Recognition of a Moritella DUF2750 protein by a nanobody

A phenylalanine on a surface loop, preceded by a glycine, marked the site examined on the target, a DUF2750 domain-containing protein from Moritella. The binder was a 123-residue nanobody. All structures and binding effects were computed, not measured.

Target sequence: MTFKIHDKQTAEAVERSPEARFNYFIFRAVKSEEVWTLADANGFVVSEAEGERSIPVWPHAEFASEWIEGDWSECQPLQIEMGAWRNNWLPGLAADGVVISVFPKAGQDVVVVDSEELIASFKDEYDAQK

Starting nanobody: QLQLVETGGGLVKPGGSLRLSCVVSGFTSSILVMAWVRQAPGKELEWVSTIYIDSGRTYYEDSVRGRFTISTDNAKNTLYLQMSSLKPEDTAVYYCARILYYGSGDLGLFDPWGQGTQVTVSS

Backbone model:
């Protein structure tokens, strides 16, 4: 029996809970081996709040595309392959002091984690999906 | 420490070609995005081209699109700018830089950059 990620109950939880969006992101990114962010000619998006810089990430381009407006209107979704994410992006973001905003949704709270925590979450998920 | 060395500049006639190189050494963190920028005499720094190292996605300033090509050779830690159909307005000192971010719509923080290489296009 195949579990469907898009069932109605899962979709509703993802829409309302930052923790559910975090867990969904981890599960989906490991499954697809992709991470998505936003980027333009000037670089990838980094937001700053209270002196902390963060990069937003999503499990699919469609979620990232919902944010292409206002200050981000020149951006396009940028796919990051999982090898590049784990081996290049996470170490680079850590070195630059940039944390990760996982699956943000307009008008809602979001889980923000550092690279070390995200690395551990991915490792746990890879082990679980074996 | 990150070190960037630009080479390949010179004097060329309009319509000519040059390939600029940027050798990256001393790297202590992952480089995700690189750019070429230029500064003509008495003018502000101008963005030319950007490349995302892992995806290969590239961007070009409108006046150079179709004439310039940014690329990398990861085996040699080298960034290139192939310039063709050069025009007098391309005359500038060209720098390579790592983009360091703080928001969309702005030129990223450039950290660090080299001494640059002079390109002069004149008849």
């Amino acid at each position: 029996m195949t579990f469907k990620i898009h069932d109605k109950q899962t979709a509703e939880a993802v829409e309302r809970s930052p923790e559910a969006r975090f867990n969904y992101f981890i599960f989906r990114a490991v499954k697809s081996e992709e991470v998505w962010t936003l980027a333009d000619a000037n670089g990838f998006v980094v937001s700053e709040a209270e002196g902390e810089r963060s990069i937003p990430v999503w499990p699919h381009a469609e979620f990232a595309s919902e944010w292409i407006e206002g200050d981000w209107s020149e951006c396009q979704p940028l796919q990051i392959e999982m090898g590049a994410w784990r081996n290049n992006w996470l170490p680079g973001l850590a070195a630059d002091g940039v944390v990760i905003s996982v699956f943000p949704k307009a008008g809602q709270d979001v889980v923000v984690v550092d690279s070390e925590e995200l690395i551990a979450s991915f490792k746990d998920e890879y082990d679980a999906q074996k | 420490q990150l070190q960037l060395v630009e080479t390949g500049g010179g004097l060329v006639k309009p319509g000519g070609s040059l390939r600029l190189s940027c050798v990256v050494s001393g790297f202590t963190s992952s480089i995700l995005v690189m750019a070429w920028v230029r500064q003509a005499p008495g003018k502000e720094l101008e963005w030319v081209s950007t490349i995302y190292i892992d995806s290969g996605r590239t961007y070009y300033e409108d006046s150079v699109r179709g004439r310039f090509t940014i690329s990398t050779d990861n085996a040699k830690n080298t960034l290139y700018l192939q310039m063709s159909s050069l025009k007098p307005e391309d005359t500038a000192v060209y720098y390579c830089a790592r983009i360091l971010y703080y928001g969309s719509g702005d030129l990223g923080l450039f950290d660090p950059w080299g001494q640059g290489t002079q390109v002069t296009v004149s008849s």

Numbering ran sequentially along each chain. The phenylalanine, F44, belonged to the target loop D40 to V46, beside the helical residues N88 and W89. All three of the binder's recognition loops, CDR1 to CDR3, reached this site. Each step was compared with the reference, the best design so far, and its substitutions, always in the binder, were kept only if they improved on it.

The first step, T50W, replaced a CDR2 threonine that rested against target A41 and hydrogen-bonded to its backbone. The substitution was predicted to make the nanobody a looser binder. The variant could not be placed reliably, but an indole was probably too large for a position so close to the target's main chain.

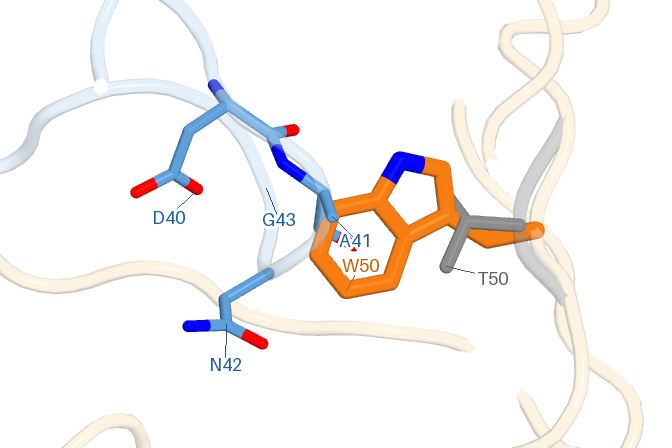
T50W overlaid on the reference pose near target D40 to G43, with the old side chain gray, the new one orange and target residues blue. Throughout, dashed lines are the polar contacts of just the one model drawn; the discussion ignores those that don't recur across predictions.

S55N altered a CDR2 serine that only grazed target L78. The model indicated impaired binding. No dependable pose emerged, and so faint an original contact did not explain the loss.

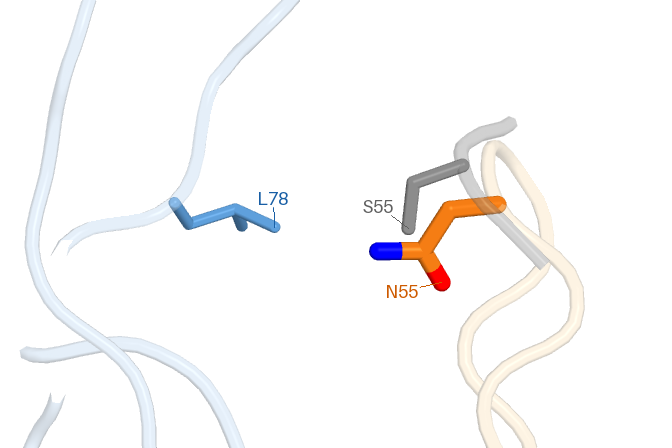
S55N beside target L78.

Y52F removed the hydroxyl from a CDR2 tyrosine that lay against target A39, G43, F44 and L78 and hydrogen-bonded to the backbone of D40, G43 and F44. This left a weaker predicted binder. Its pose was uncertain, but since the ring remained, the hydroxyl's bonds were the likely loss.

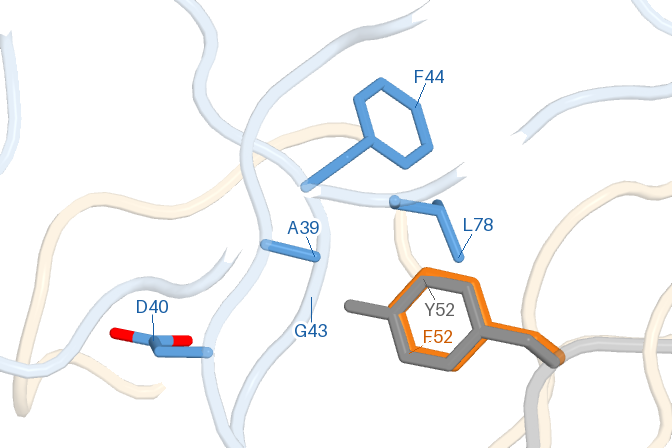
Y52F among target A39, D40, G43, F44 and L78.

S30D, R57N, Y59N and S104G came together. Binder S30 had bonded to the backbone of target N88, and R57 to that of target P77 while touching L78. Y59 had covered target D40 and A41, and S104 had brushed target D71. This variant, by the calculation, bound worse. Its placement was unresolved, and no single substitution could be blamed.

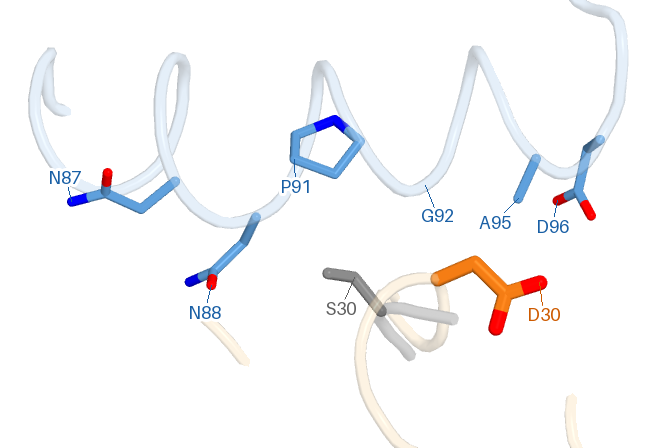
S30D overlaid on the reference pose near target N88, G92 and D96.

Y52R exchanged the tyrosine bonded to the target loop's backbone for a flexible cation. Binding was predicted to loosen. No reliable structure resulted; arginine can donate hydrogen bonds, but presumably could not reproduce the fit of a hydroxyl held on a rigid ring.

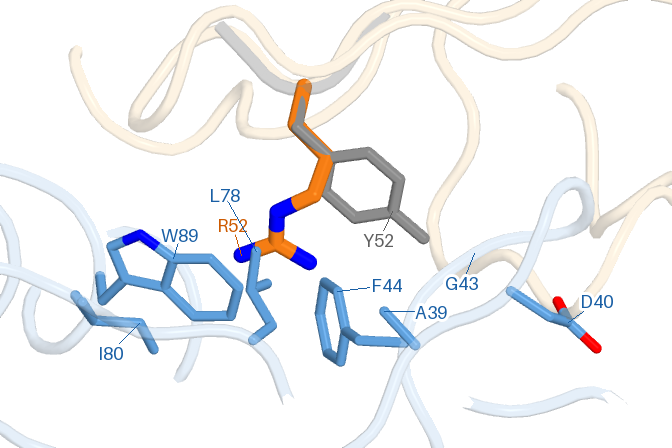
Y52R overlaid on the reference pose near target D40, F44 and L78.

Y101L put an aliphatic side chain in place of a CDR3 tyrosine that leaned on target V46. Modelled binding was impaired. The geometry remained uncertain, although the result suggested that hydrophobicity alone could not replace the ring.

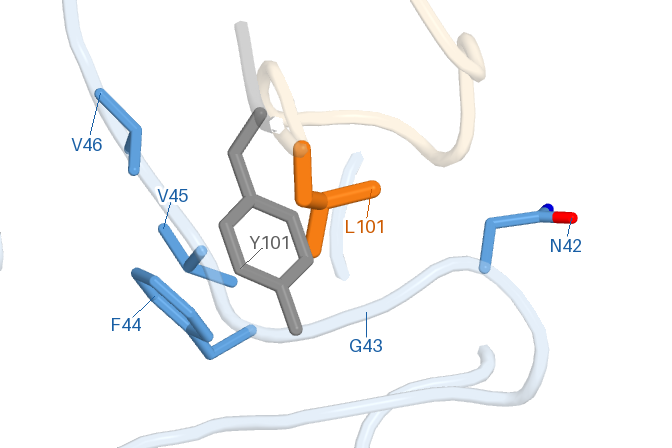
Y101L beside target N42 to V46.

The next step combined T50Y, S55D, Y59R and G108R. Binder T50 and Y59 had both contacted target A41, while S55 and G108 had skimmed target L78 and N42, respectively. The set left the nanobody weaker in prediction, with no settled pose. Crowding at position 50 would agree with T50W, but that effect was not isolated.

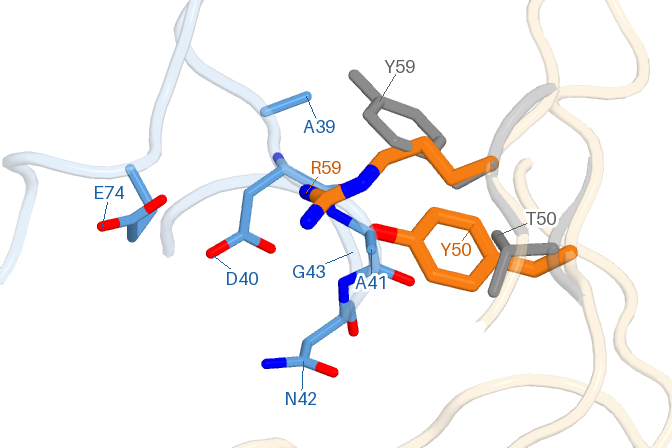
Y59R and T50Y overlaid on the reference pose near target D40, A41 and E74.

S104Y enlarged the CDR3 serine at the edge of target D71. The variant was computed to bind worse. It could not be positioned with confidence, and the serine's marginal contact offered no clear reason.

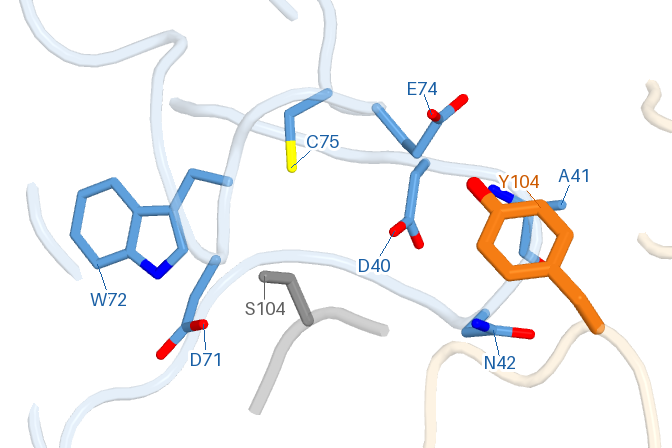
S104Y overlaid on the reference pose near target D71, W72 and E74.

L32E, L100Y, S104T and G108S were applied at once. In CDR1, L32 had nestled against target F44, N88 and W89; the other three had lightly touched target D96, D71 and N42, respectively. The prediction was a looser binder. No trustworthy pose was found. A carboxylate among aromatic rings would be costly to desolvate, though any of the four might have contributed.

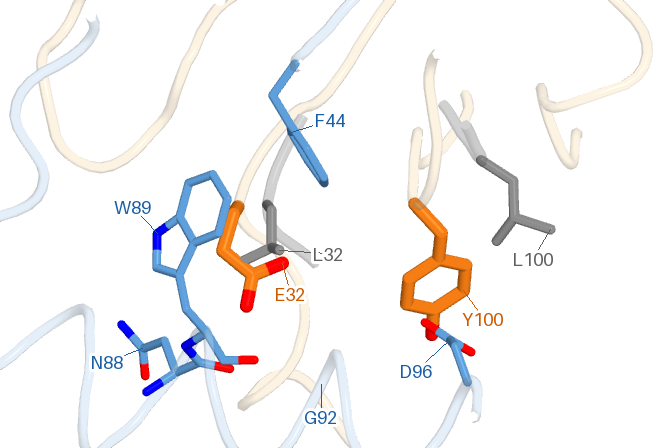
L32E and L100Y near target F44, W89 and D96.

Y101F took the hydroxyl from the tyrosine next to target V46. The model reported improved binding, and the variant became the reference. The new ring lay against target F44. Together with the leucine result, this suggested a preference for a flat, nonpolar side chain beside the target's own phenyl ring.

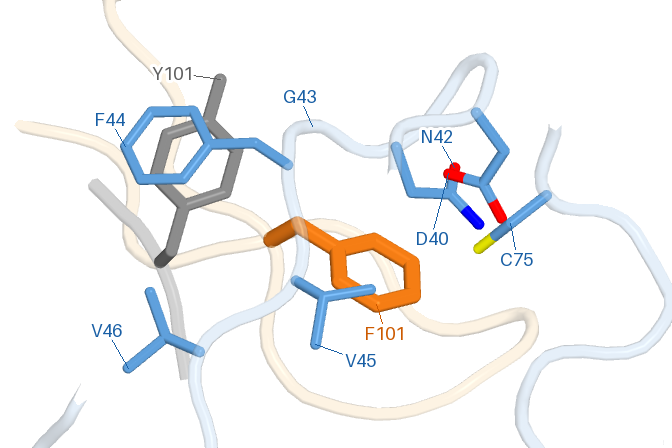
Y101F beside target F44, V45 and V46.

D54S shortened a CDR2 aspartate that contacted target A84 and N88 and hydrogen-bonded to N88 and W89. It left a far weaker predicted binder, without a credible pose. A carboxylate suits amide and indole donors, and serine probably lacked the reach to engage them.

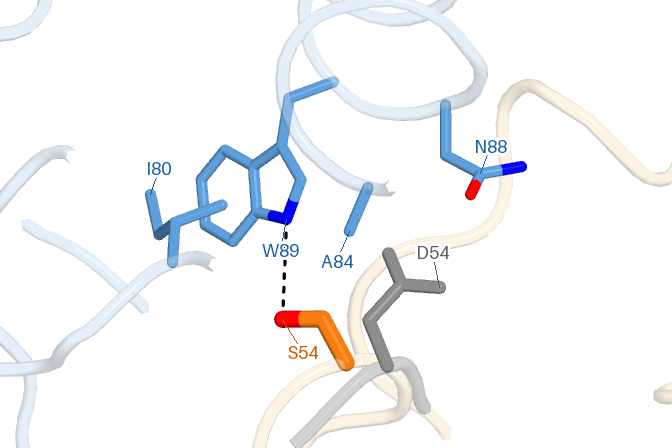
D54S near target A84, N88 and W89.

F101N replaced the binder ring resting on target F44 with a small amide. This variant was expected to bind worse. Its contacts could not be established, but the loss again pointed to a need for an aromatic surface there.

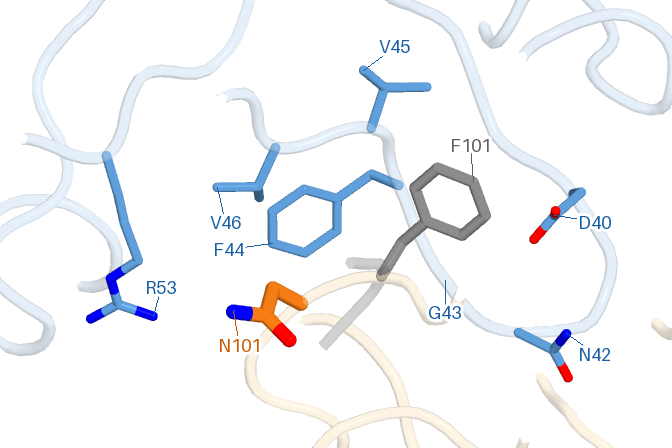
F101N near target F44, V46 and R53.

L32R, Y52N, S104Y and L107P followed as a group. Binder L32 and Y52 had both adjoined target F44, while S104 and L107 had barely reached target D71 and N42. Predicted binding became far looser, and the pose was indeterminate. Losing the leucine's packing and the tyrosine's hydrogen bonds was a plausible cause, although the effects could not be separated.

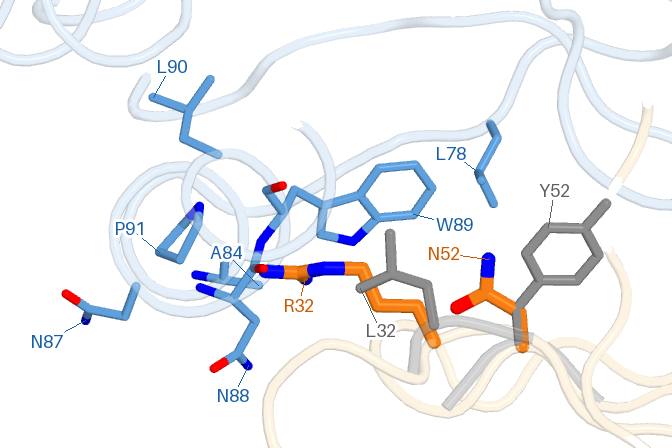
Y52N and L32R overlaid on the reference pose near target L78, N88 and W89.

L100K placed a charge at a CDR3 position that, in this reference, just grazed target F44. The calculation showed improved binding, and K100 joined F101 in the reference. The lysine lightly touched target F44 and D96. Attraction to the aspartate may have helped, but no salt bridge appeared, so the explanation remained tentative.

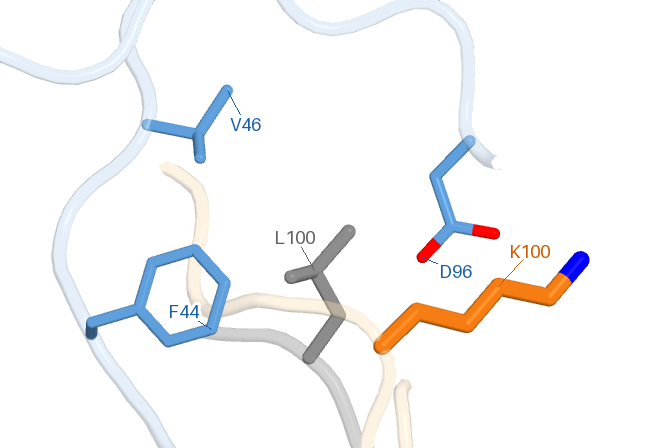
L100K near target F44, V46 and D96.

Another step joined R57Y, Y102N, G108D and L109K. Binder R57 had contacted target L78 and the P77 backbone. Y102 had lain along target N42, G43 and V45, its main chain hydrogen-bonded to that of F44 and V46. G108 had no steady partner, and L109 had brushed target N42. The substitutions left a stronger predicted binder, and all four entered the reference.

Binder N102 kept the main-chain pairing and added a hydrogen bond to target D40, while K109 bonded to target N42. Y57 rested on target L78, and D108 just reached target R53. The backbone bonds to target P77 and, from binder S30, to target N88 disappeared, and K100 came near the like charge of target R53. The new polar contacts with the loop plausibly outweighed these costs, though no one substitution could be credited.

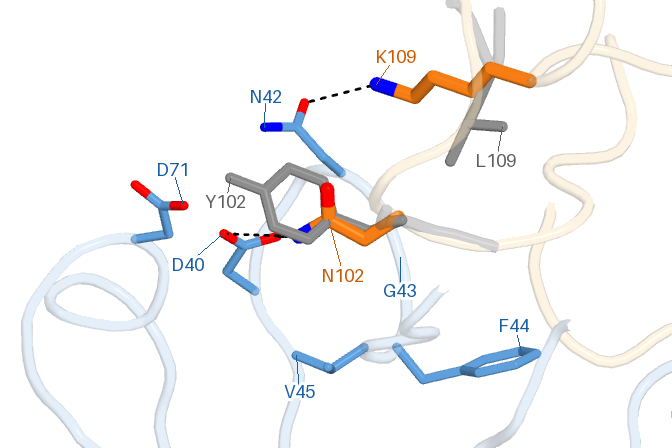
Y102N and L109K beside target D40, N42 and F44.

S30R lengthened a CDR1 serine by then only in glancing contact with target N88 and G92. In the model, the variant bound far worse. The arginine scarcely met target P91 and G92, while binder N102 lost its main-chain bond to target V46 and K100 drew away from target R53. These distant changes suggested that the bulky side chain disturbed the nanobody's seating.

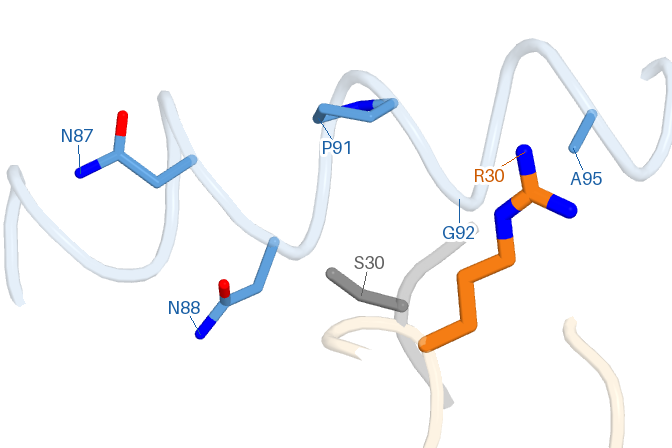
S30R near target N88, P91 and G92.

I99F introduced a ring where a CDR3 isoleucine pressed against target N42. It was predicted to make a much looser binder. No firm pose was obtained; the larger side chain may have crowded the target loop or reshaped CDR3.

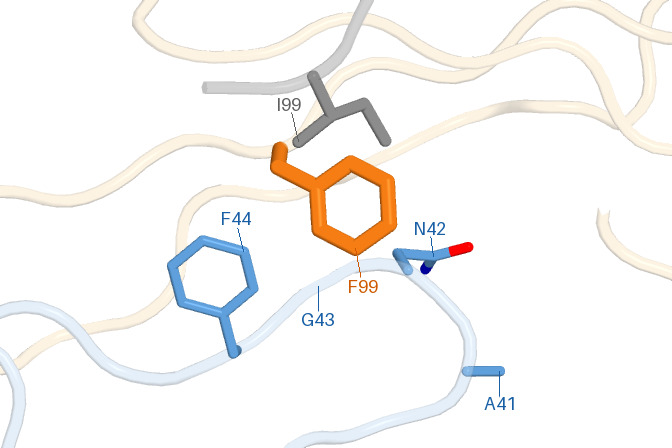
I99F beside target A41 to F44.

N102T changed the asparagine that bonded to target D40 and paired with the backbone of F44 and V46. Computed binding was severely impaired. The threonine retained only a faint contact with target V46, and binder F101 lost its packing against target R53 and V98. Since tyrosine and asparagine had both supported the pairing, threonine's branching next to the main chain may have distorted it.

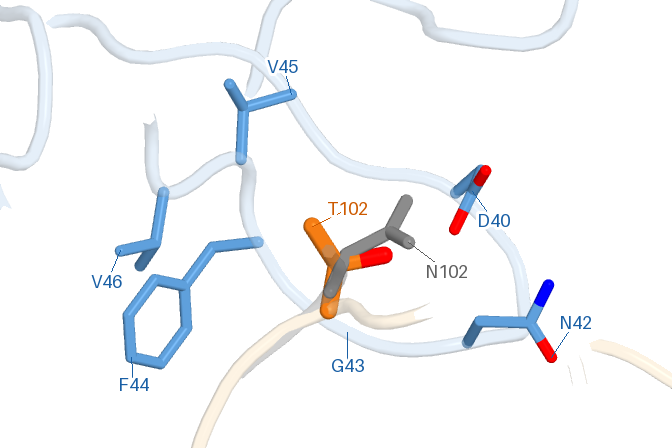
N102T beside target D40, N42, F44 and V46.

The best design carried R57Y, L100K, Y101F, Y102N, G108D and L109K. It was predicted to bind far better than the starting nanobody, with moderate confidence in the modelled interface.

Final sequence: QLQLVETGGGLVKPGGSLRLSCVVSGFTSSILVMAWVRQAPGKELEWVSTIYIDSGYTYYEDSVRGRFTISTDNAKNTLYLQMSSLKPEDTAVYYCARIKFNGSGDLDKFDPWGQGTQVTVSS

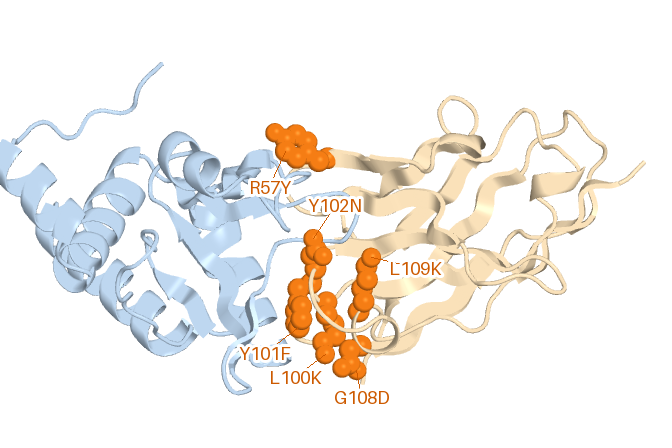
The final complex, with the target pale blue, the binder pale orange and the substituted side chains as orange spheres.

The predictions favored a binder that surrounded target F44 with nonpolar side chains while hydrogen-bonding to the backbone of its loop. Binder L32, V33 and F101 supplied the nonpolar surface, with phenylalanine preferred at 101 over tyrosine, leucine and asparagine. A small T50, a hydroxyl-bearing Y52 and the main chain at 102 met the loop's backbone, and I99 fitted against target N42. On the helical side, binder D54 engaged target N88 and W89, and the untested R98 formed a salt bridge with target D96. Lysine was favored at 100, whereas the polar N102 and K109 were supported as part of a group. The changes to avoid were added bulk at 30, 50, 99 or 104, asparagine at 55, threonine at 102, and loss of the hydroxyl at 52, the carboxylate at 54 or the ring at 101.